The target is Stage VI sporulation protein F from Candidatus Epulonipiscium sp., possibly a single domain of it.

Target sequence: MSSSIDSLLQREEFQRMDRAKIDFIKKVATGMEGISDQEKLQYIMRMGTEMKQSGLKFTRQELALIIEALKSTLSPQQRKTFDMLVQMMEGMNR

Starting binder sequence: SNILYLLLFLLFELYFDPKKIKKGVKAFKKKFKGPGWDELVEELEEAEEVAAEAEGLDEETFKKAKVAFFEALMKIMDKLEEEEQ

The predicted pose of the binder on its target:
Amino acid sequence: MSSSIDSLLQREEFQRMDRAKIDFIKKVATGMEGISDQEKLQYIMRMGTEMKQSGLKFTRQELALIIEALKSTLSPQQRKTFDMLVQMMEGMNR
Amino acid sequence: SNILYLLLFLLFELYFDPKKIKKGVKAFKKKFKGPGWDELVEELEEAEEVAAEAEGLDEETFKKAKVAFFEALMKIMDKLEEEEQ
Repeated sequence: MSSSIDSLLQREEFQRMDRAKIDFIKKVATGMEGISDQEKLQYIMRMGTEMKQSGLKFTRQELALIIEALKSTLSPQQRKTFDMLVQMMEGMNR
Repeated sequence: SNILYLLLFLLFELYFDPKKIKKGVKAFKKKFKGPGWDELVEELEEAEEVAAEAEGLDEETFKKAKVAFFEALMKIMDKLEEEEQ
């Protein structure tokens, strides 16, 4: 069950977002439950292809909202790991 | 950890820009050295370089390089979590 994701995505800041986008994020989250880490990689690649084929395009603002909501559920250690990867991908490093 | 994978999926879709990533990978390589890091960082760097070269020229190679980059990121994430313990 992905009810915690449902609760996060029902918050006021997501009310203006296209319902199809919200439903897709829930679908991706639900599909990762109960599969191995190796299977998650394959699943994620398929979902990226599915997103593009369906014509769903998230703006940077939409993705930032979803990312911040999801980050709030992480442990401090996991949040630190994710922030390091973001810094690498943005091309910024101290 | 399912949340971390979802976040990586979103990060991949938002921030995959070979020009920006090239700088980040070089800085990451300088910071993370030694046993177990060298191979992972090399995988990441090679995938980024292939993606940067293929972008706009060879779409199939570009897509494959993006997948390879994501695979290397997953390994790096796992290693970072192990060392945070």

All structures and outcomes described here are computed, and none has been measured in an experiment.

The first candidate makes the binder swaps Asn2→Gly/Met77→Tyr, and predicted binding is about the same. Glycine gives up a hydrogen bond to target Lys40, while the tyrosine ring keeps methionine's contact with target Leu85 and also reaches Thr81. Loss and gain may offset each other. The starting design stays.

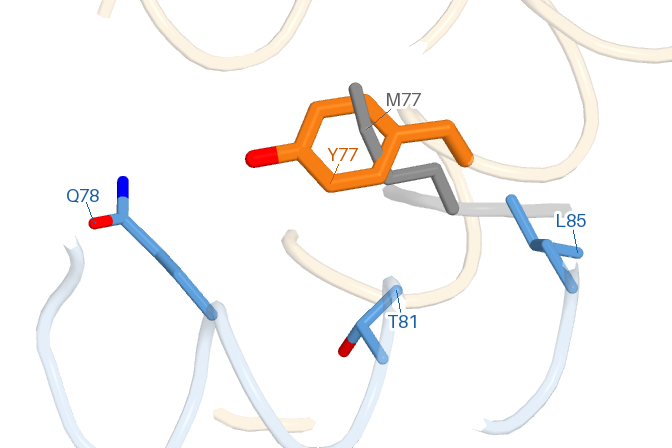
Met77→Tyr beside target Gln78, Thr81 and Leu85, with the old side chain gray, the new one orange and target residues blue. Here and below, any dashes link polar atoms that lie close in one sampled model; the text goes by what most predictions agree on, which may be fewer bonds.

Phe9→Met/Phe32→Tyr leaves the modelled interaction essentially unchanged. In helix 1, methionine loses phenylalanine's contact with target Phe24 but still covers Val28, Ile44, Met47 and Gly48, so a long, flexible hydrophobic chain seems an adequate substitute. In the loop, Tyr32 rests on target Met84 as phenylalanine did. Neither swap is kept.

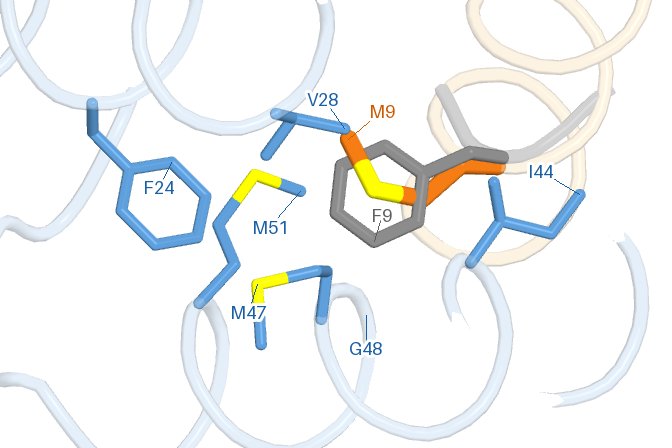
Phe9→Met among target Phe24, Val28, Ile44, Met47, Gly48 and Met51.

Lys20→Phe/Ile21→Val, in helix 2, is predicted to weaken binding. Phenylalanine removes a positive charge near target Arg60 and meets Met92, but the shorter valine only grazes target Met89. Binder Val25 and Leu44 also leave target Met88. The lost packing probably outweighs any relief from repulsion.

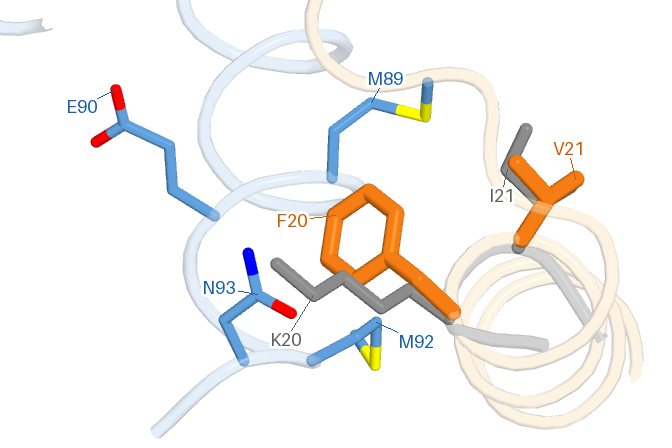
Lys20→Phe/Ile21→Val near target Met89, Glu90, Met92 and Asn93, with the old binder laid onto the new pose.

Phe12→Leu/Phe28→Tyr is computed to be roughly neutral. Leucine sits against target Met89, which phenylalanine hardly reached. Tyr28 stays on target Met88 and adds a hydrogen bond to the backbone of Met84. Binder Leu11 loses target Leu85, however, and with no net benefit the starting design is retained.

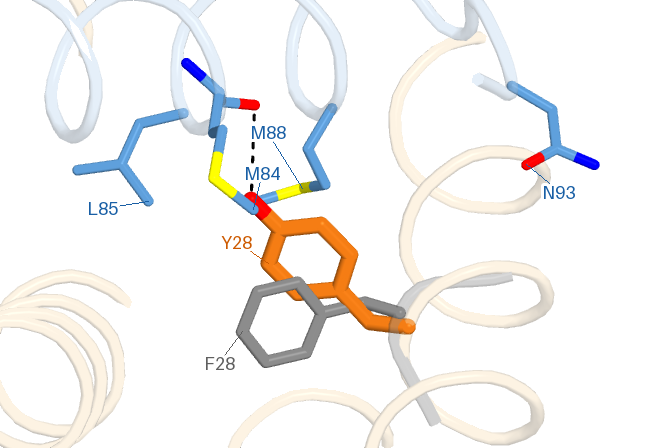
Phe28→Tyr beside target Met84, Leu85, Met88 and Asn93.

Leu10→Tyr/Glu13→Pro gives a poorer predicted binder. Tyrosine extends leucine's contact with target Ile67 to Leu63, Ile66 and Leu70, while position 13 moves from target Met51 to Leu63. Proline lacks the backbone hydrogen that a helix needs for its hydrogen bonds, so it may distort helix 1. The larger ring could also be crowding its site.

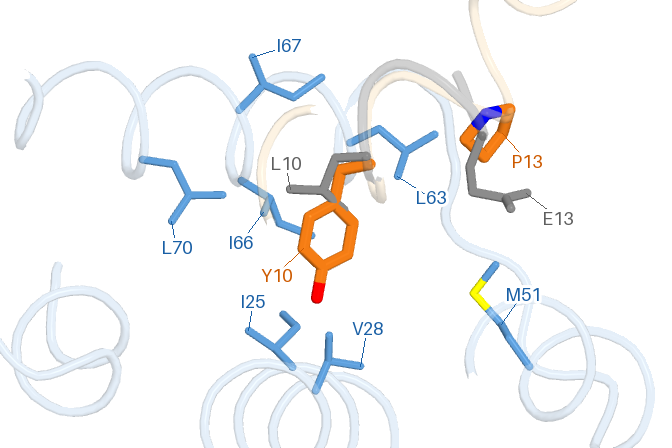
Leu10→Tyr/Glu13→Pro near target Ile25, Val28, Met51, Leu63, Ile66, Ile67 and Leu70.

Leu11→Ala/Val67→Ala is predicted to strengthen binding greatly. Leu11, in helix 1, lay against target Phe82, Leu85, Val86 and Met89, and alanine retains only Phe82. In helix 4, Ala67 scarcely reaches target Met45, where valine packed. Yet binder Leu8 now meets target Leu85, and binder Leu10 meets target Ile25, although binder Phe9 loses some partners. Removing bulk may let the helices seat more comfortably, and alanine itself favors helix formation. The share of each swap is unknown, and both are carried forward in the best design so far.

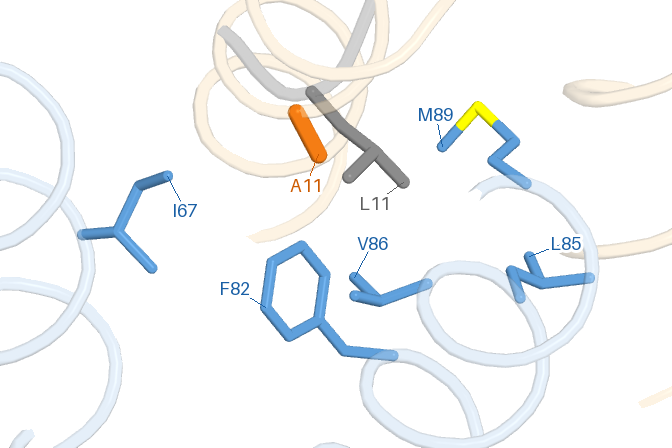
Leu11→Ala beside target Ile67, Phe82, Leu85, Val86 and Met89.

With Pro18→Ala/Met77→Lys, the modelled interaction gets weaker. Position 18 has no lasting contact with the target in either form. Met77 packed against target Leu85, whereas lysine only brushes it and Thr81, and binder Glu81 loses its hydrogen bond to target Thr81. A charged tip is probably a poor match for this hydrophobic spot.

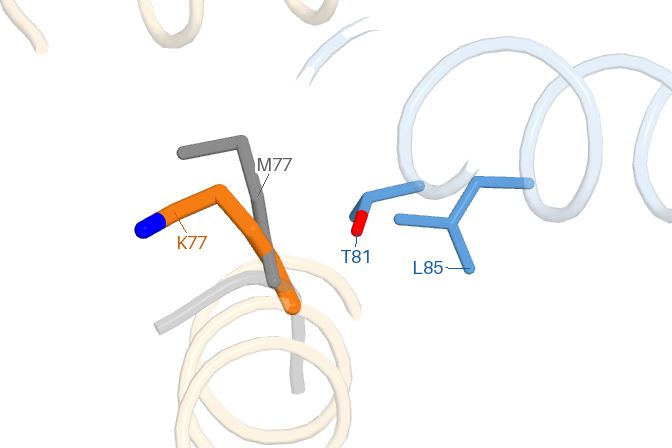
Met77→Lys near target Thr81 and Leu85.

Ile21→Tyr/Leu44→Val is predicted to impair binding severely. Tyrosine maintains isoleucine's contact with target Met89, but valine, in helix 3, nearly loses the contact leucine made with target Met88. Binder Phe28 also leaves target Met84. A bulkier residue paired with a shorter one may upset the surface that the binder presents to these methionines.

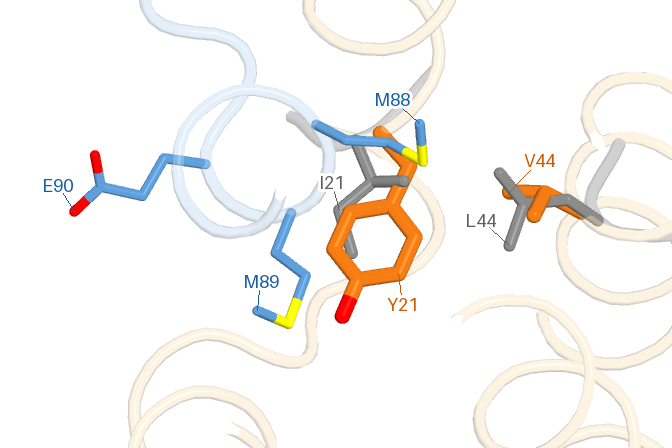
Ile21→Tyr/Leu44→Val beside target Met88, Met89 and Glu90.

Ala11→Gly/Phe12→Tyr is computed to be unfavorable. Glycine gives up alanine's packing against target Phe82, and Tyr12 remains as marginal to target Met89 as phenylalanine was. The missing methyl group and glycine's tendency to loosen helices are plausible causes, though the added hydroxyl may contribute.

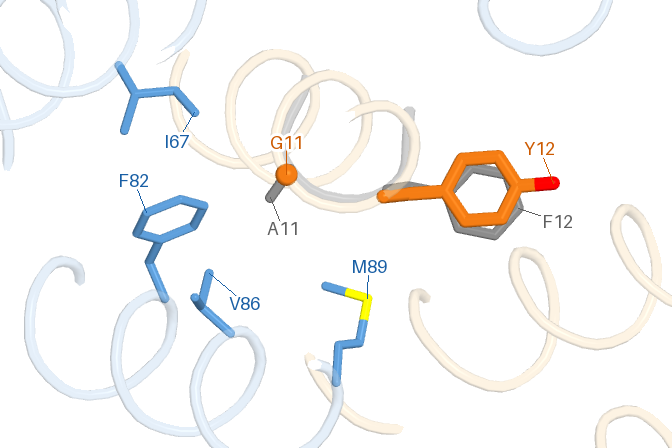
Ala11→Gly/Phe12→Tyr near target Ile67, Phe82, Val86 and Met89.

The candidate with Ala11→Trp/Asp78→Arg is a poorer predicted binder. Tryptophan reaches beyond target Phe82 to Val86, Met89 and Glu90, and arginine packs against target Asp37, where aspartate had placed a like charge. Both look helpful locally, but binder Tyr15 loses target Val86, and binder Glu13 loses its salt bridge to target Lys52. The large ring may displace its neighbors, consistent with the earlier gain when position 11 became smaller.

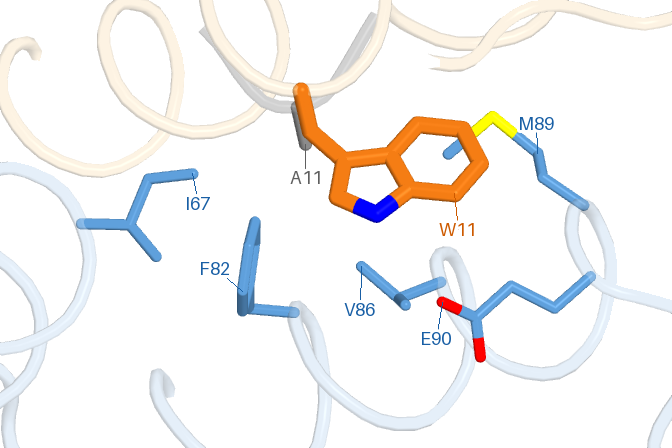
Ala11→Trp among target Ile67, Phe82, Val86, Met89 and Glu90.

Ala67→Leu/Leu73→Tyr, both in helix 4, is predicted to weaken binding. Leu67 packs on target Leu41 and Met45, where alanine had little contact. Tyr73 trades target Met89 for Met88 and forms hydrogen bonds to the backbone of Thr81 and Leu85. Meanwhile, binder Leu8 and Met77 both lose target Leu85, suggesting that the added bulk disrupts existing packing.

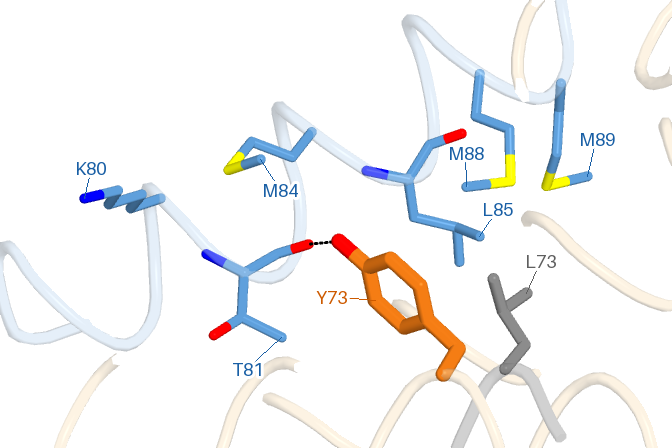
Leu73→Tyr near target Lys80, Thr81, Met84, Leu85, Met88 and Met89.

Leu4→Phe/Phe9→His makes the modelled interaction much weaker. Phe4 keeps leucine's contacts with target Leu74, Gln78 and Phe82 and adds Thr81. His9 retains target Ile44 but loses Gly48, and binder Glu13 leaves target Met51. Since methionine was tolerated at position 9, histidine's polarity is a reasonable suspect, although crowding at position 4 cannot be excluded.

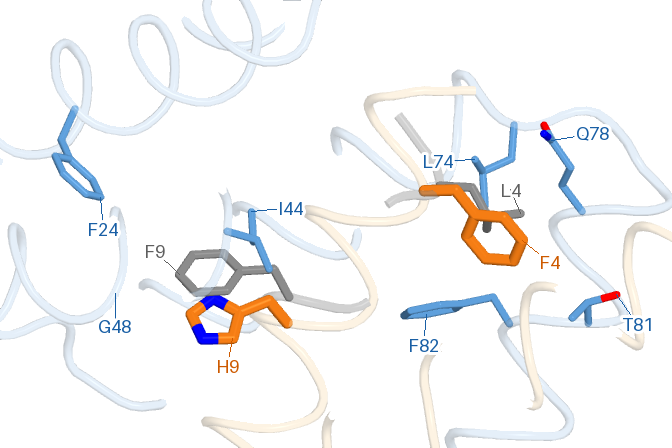
Leu4→Phe/Phe9→His with target Phe24, Ile44, Gly48, Leu74, Gln78, Thr81 and Phe82.

Glu71→Lys/Leu80→Ile makes little difference to predicted binding. Position 71 rests against target Leu41 with either charge, probably through the carbon portion of its side chain. Ile80 keeps target Thr81 but loses Met84, while binder Phe28 gains target Leu85. The swaps are not adopted.

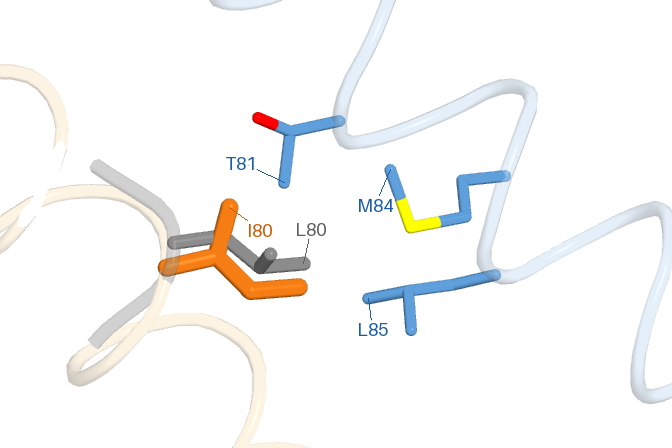
Leu80→Ile beside target Thr81, Met84 and Leu85.

Glu13→Gln/Lys63→Glu is predicted to improve binding. Glutamine preserves glutamate's packing on target Met51 but gives up its salt bridge to Lys52. Glu63, in helix 4, now bridges to that lysine from a position that had no stable contact, and binder Lys66 no longer lies close to it. The likely benefit is a neutral residue beside the hydrophobic patch together with better charge pairing around target Lys52. Both swaps join the best design so far.

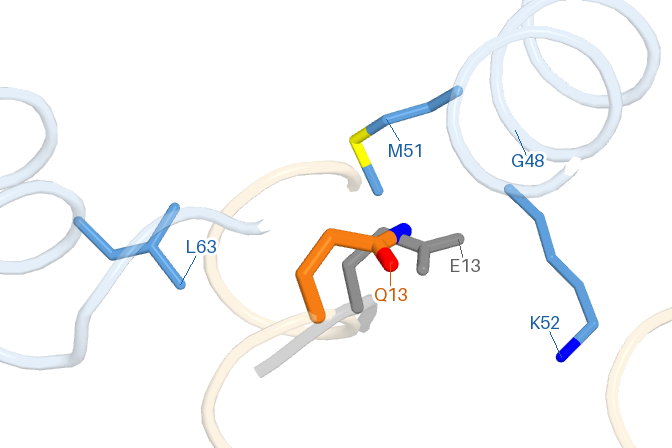
Glu13→Gln near target Gly48, Met51, Lys52 and Leu63.

Tyr5→Phe/Phe32→Met is computed to be strongly unfavorable. Phe5 keeps tyrosine's contacts with target Met32 and Lys40 and adds Asp37, but has no hydroxyl to offer these charged surroundings. Binder Met32 makes only glancing contact with target Met84, where the ring had packed. Tyrosine was tolerated at position 32, so an aromatic ring may matter there.

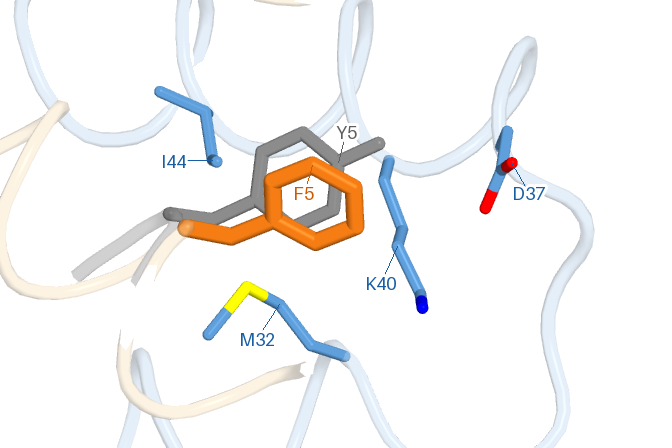
Tyr5→Phe beside target Met32, Asp37, Lys40 and Ile44.

After Glu39→Asp/Glu71→Ala, the modelled interaction is about as strong as before. Position 39, in helix 3, stays clear of the target. Ala71 loses target Met45 but keeps Leu41, another sign that this position is permissive. The best design so far is unchanged.

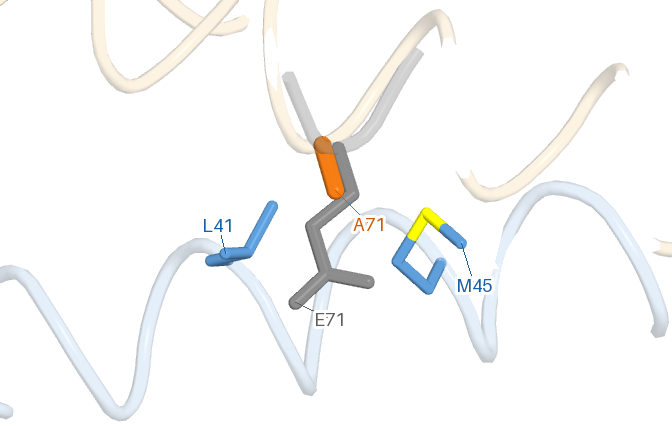
Glu71→Ala near target Leu41 and Met45.

Phe9→Leu/Leu10→Tyr yields a far poorer predicted binder, and the pose shifts. Phe9 covered target Phe24, Ile44, Gly48 and Met51, whereas leucine merely grazes Ile44. Tyr10 abandons leucine's site on target Ile25, Leu63, Ile66 and Ile67 for Phe24, Val28, Ile44 and Met47. The ring appears to take over the site vacated by Phe9, pulling helix 1 out of place, and the hydrogen bonds from binder Ser1 and Asn2 disappear.

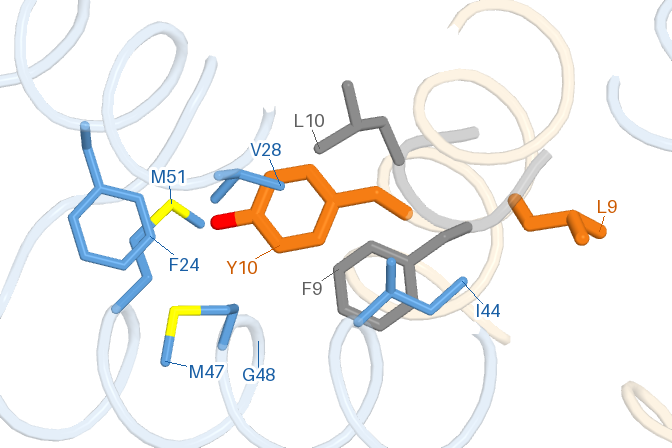
Phe9→Leu/Leu10→Tyr with target Phe24, Val28, Ile44, Met47, Gly48 and Met51, the old binder laid onto the new pose.

Tyr15→Asp/Phe32→Leu is predicted to weaken binding sharply. Aspartate forms a salt bridge with target Arg60 but forfeits tyrosine's packing on Val86, Met89 and Glu90. Leu32 no longer holds target Met84, and binder Ala11 loses target Phe82. One charge pair apparently cannot make up for the loss of two aromatic surfaces.

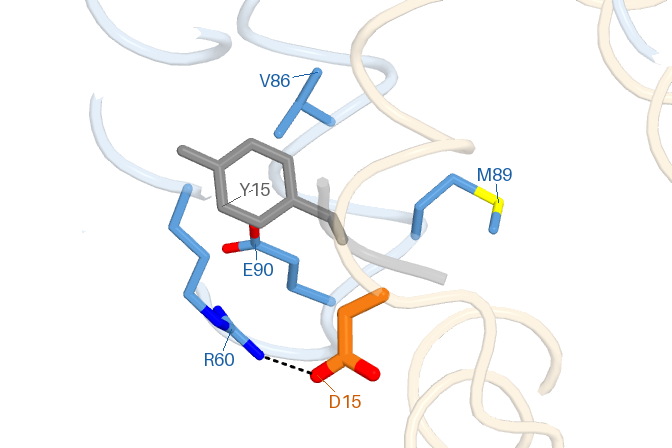
Tyr15→Asp near target Arg60, Val86, Met89 and Glu90.

The best design overall carries Leu11→Ala/Glu13→Gln/Lys63→Glu/Val67→Ala. It is a far better predicted binder than the starting design, and its interface is modelled with confidence.

Final sequence: SNILYLLLFLAFQLYFDPKKIKKGVKAFKKKFKGPGWDELVEELEEAEEVAAEAEGLDEETFEKAKAAFFEALMKIMDKLEEEEQ

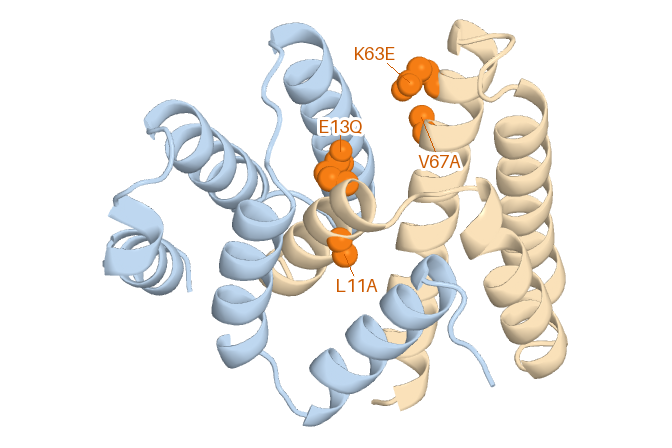
The final complex, with the target pale blue, the binder pale orange and side chains that differ from the start shown as orange spheres.

The predictions favor a largely hydrophobic interface with carefully sized side chains, though the paired swaps make each single preference an inference. Binder helix 1 carries much of it. Ile3, Leu4, Leu6, Leu7 and Leu10 cover a target surface that includes Ile25, Ile67, Leu70, Leu74 and Phe82. Position 9 favors phenylalanine or methionine near target Ile44 and Gly48, position 11 favors a small alanine against target Phe82, and tyrosine suits positions 5 and 15.

Around target Met84, Leu85, Met88 and Met89, the models favor an aromatic ring at binder positions 28 and 32, the reach of Ile21 and Leu44, and an uncharged residue at 77. They also favor alanine at binder position 67, neutral glutamine at 13 and an acidic residue at 63 to pair with target Lys52, while position 71 accepts varied chemistry.

The predictions argue against proline or glycine within helix 1, extra bulk at binder positions 10, 11, 67 and 73, and polar or charged replacements for hydrophobic packing. An added contact appears to be of little use when it displaces those of its neighbors.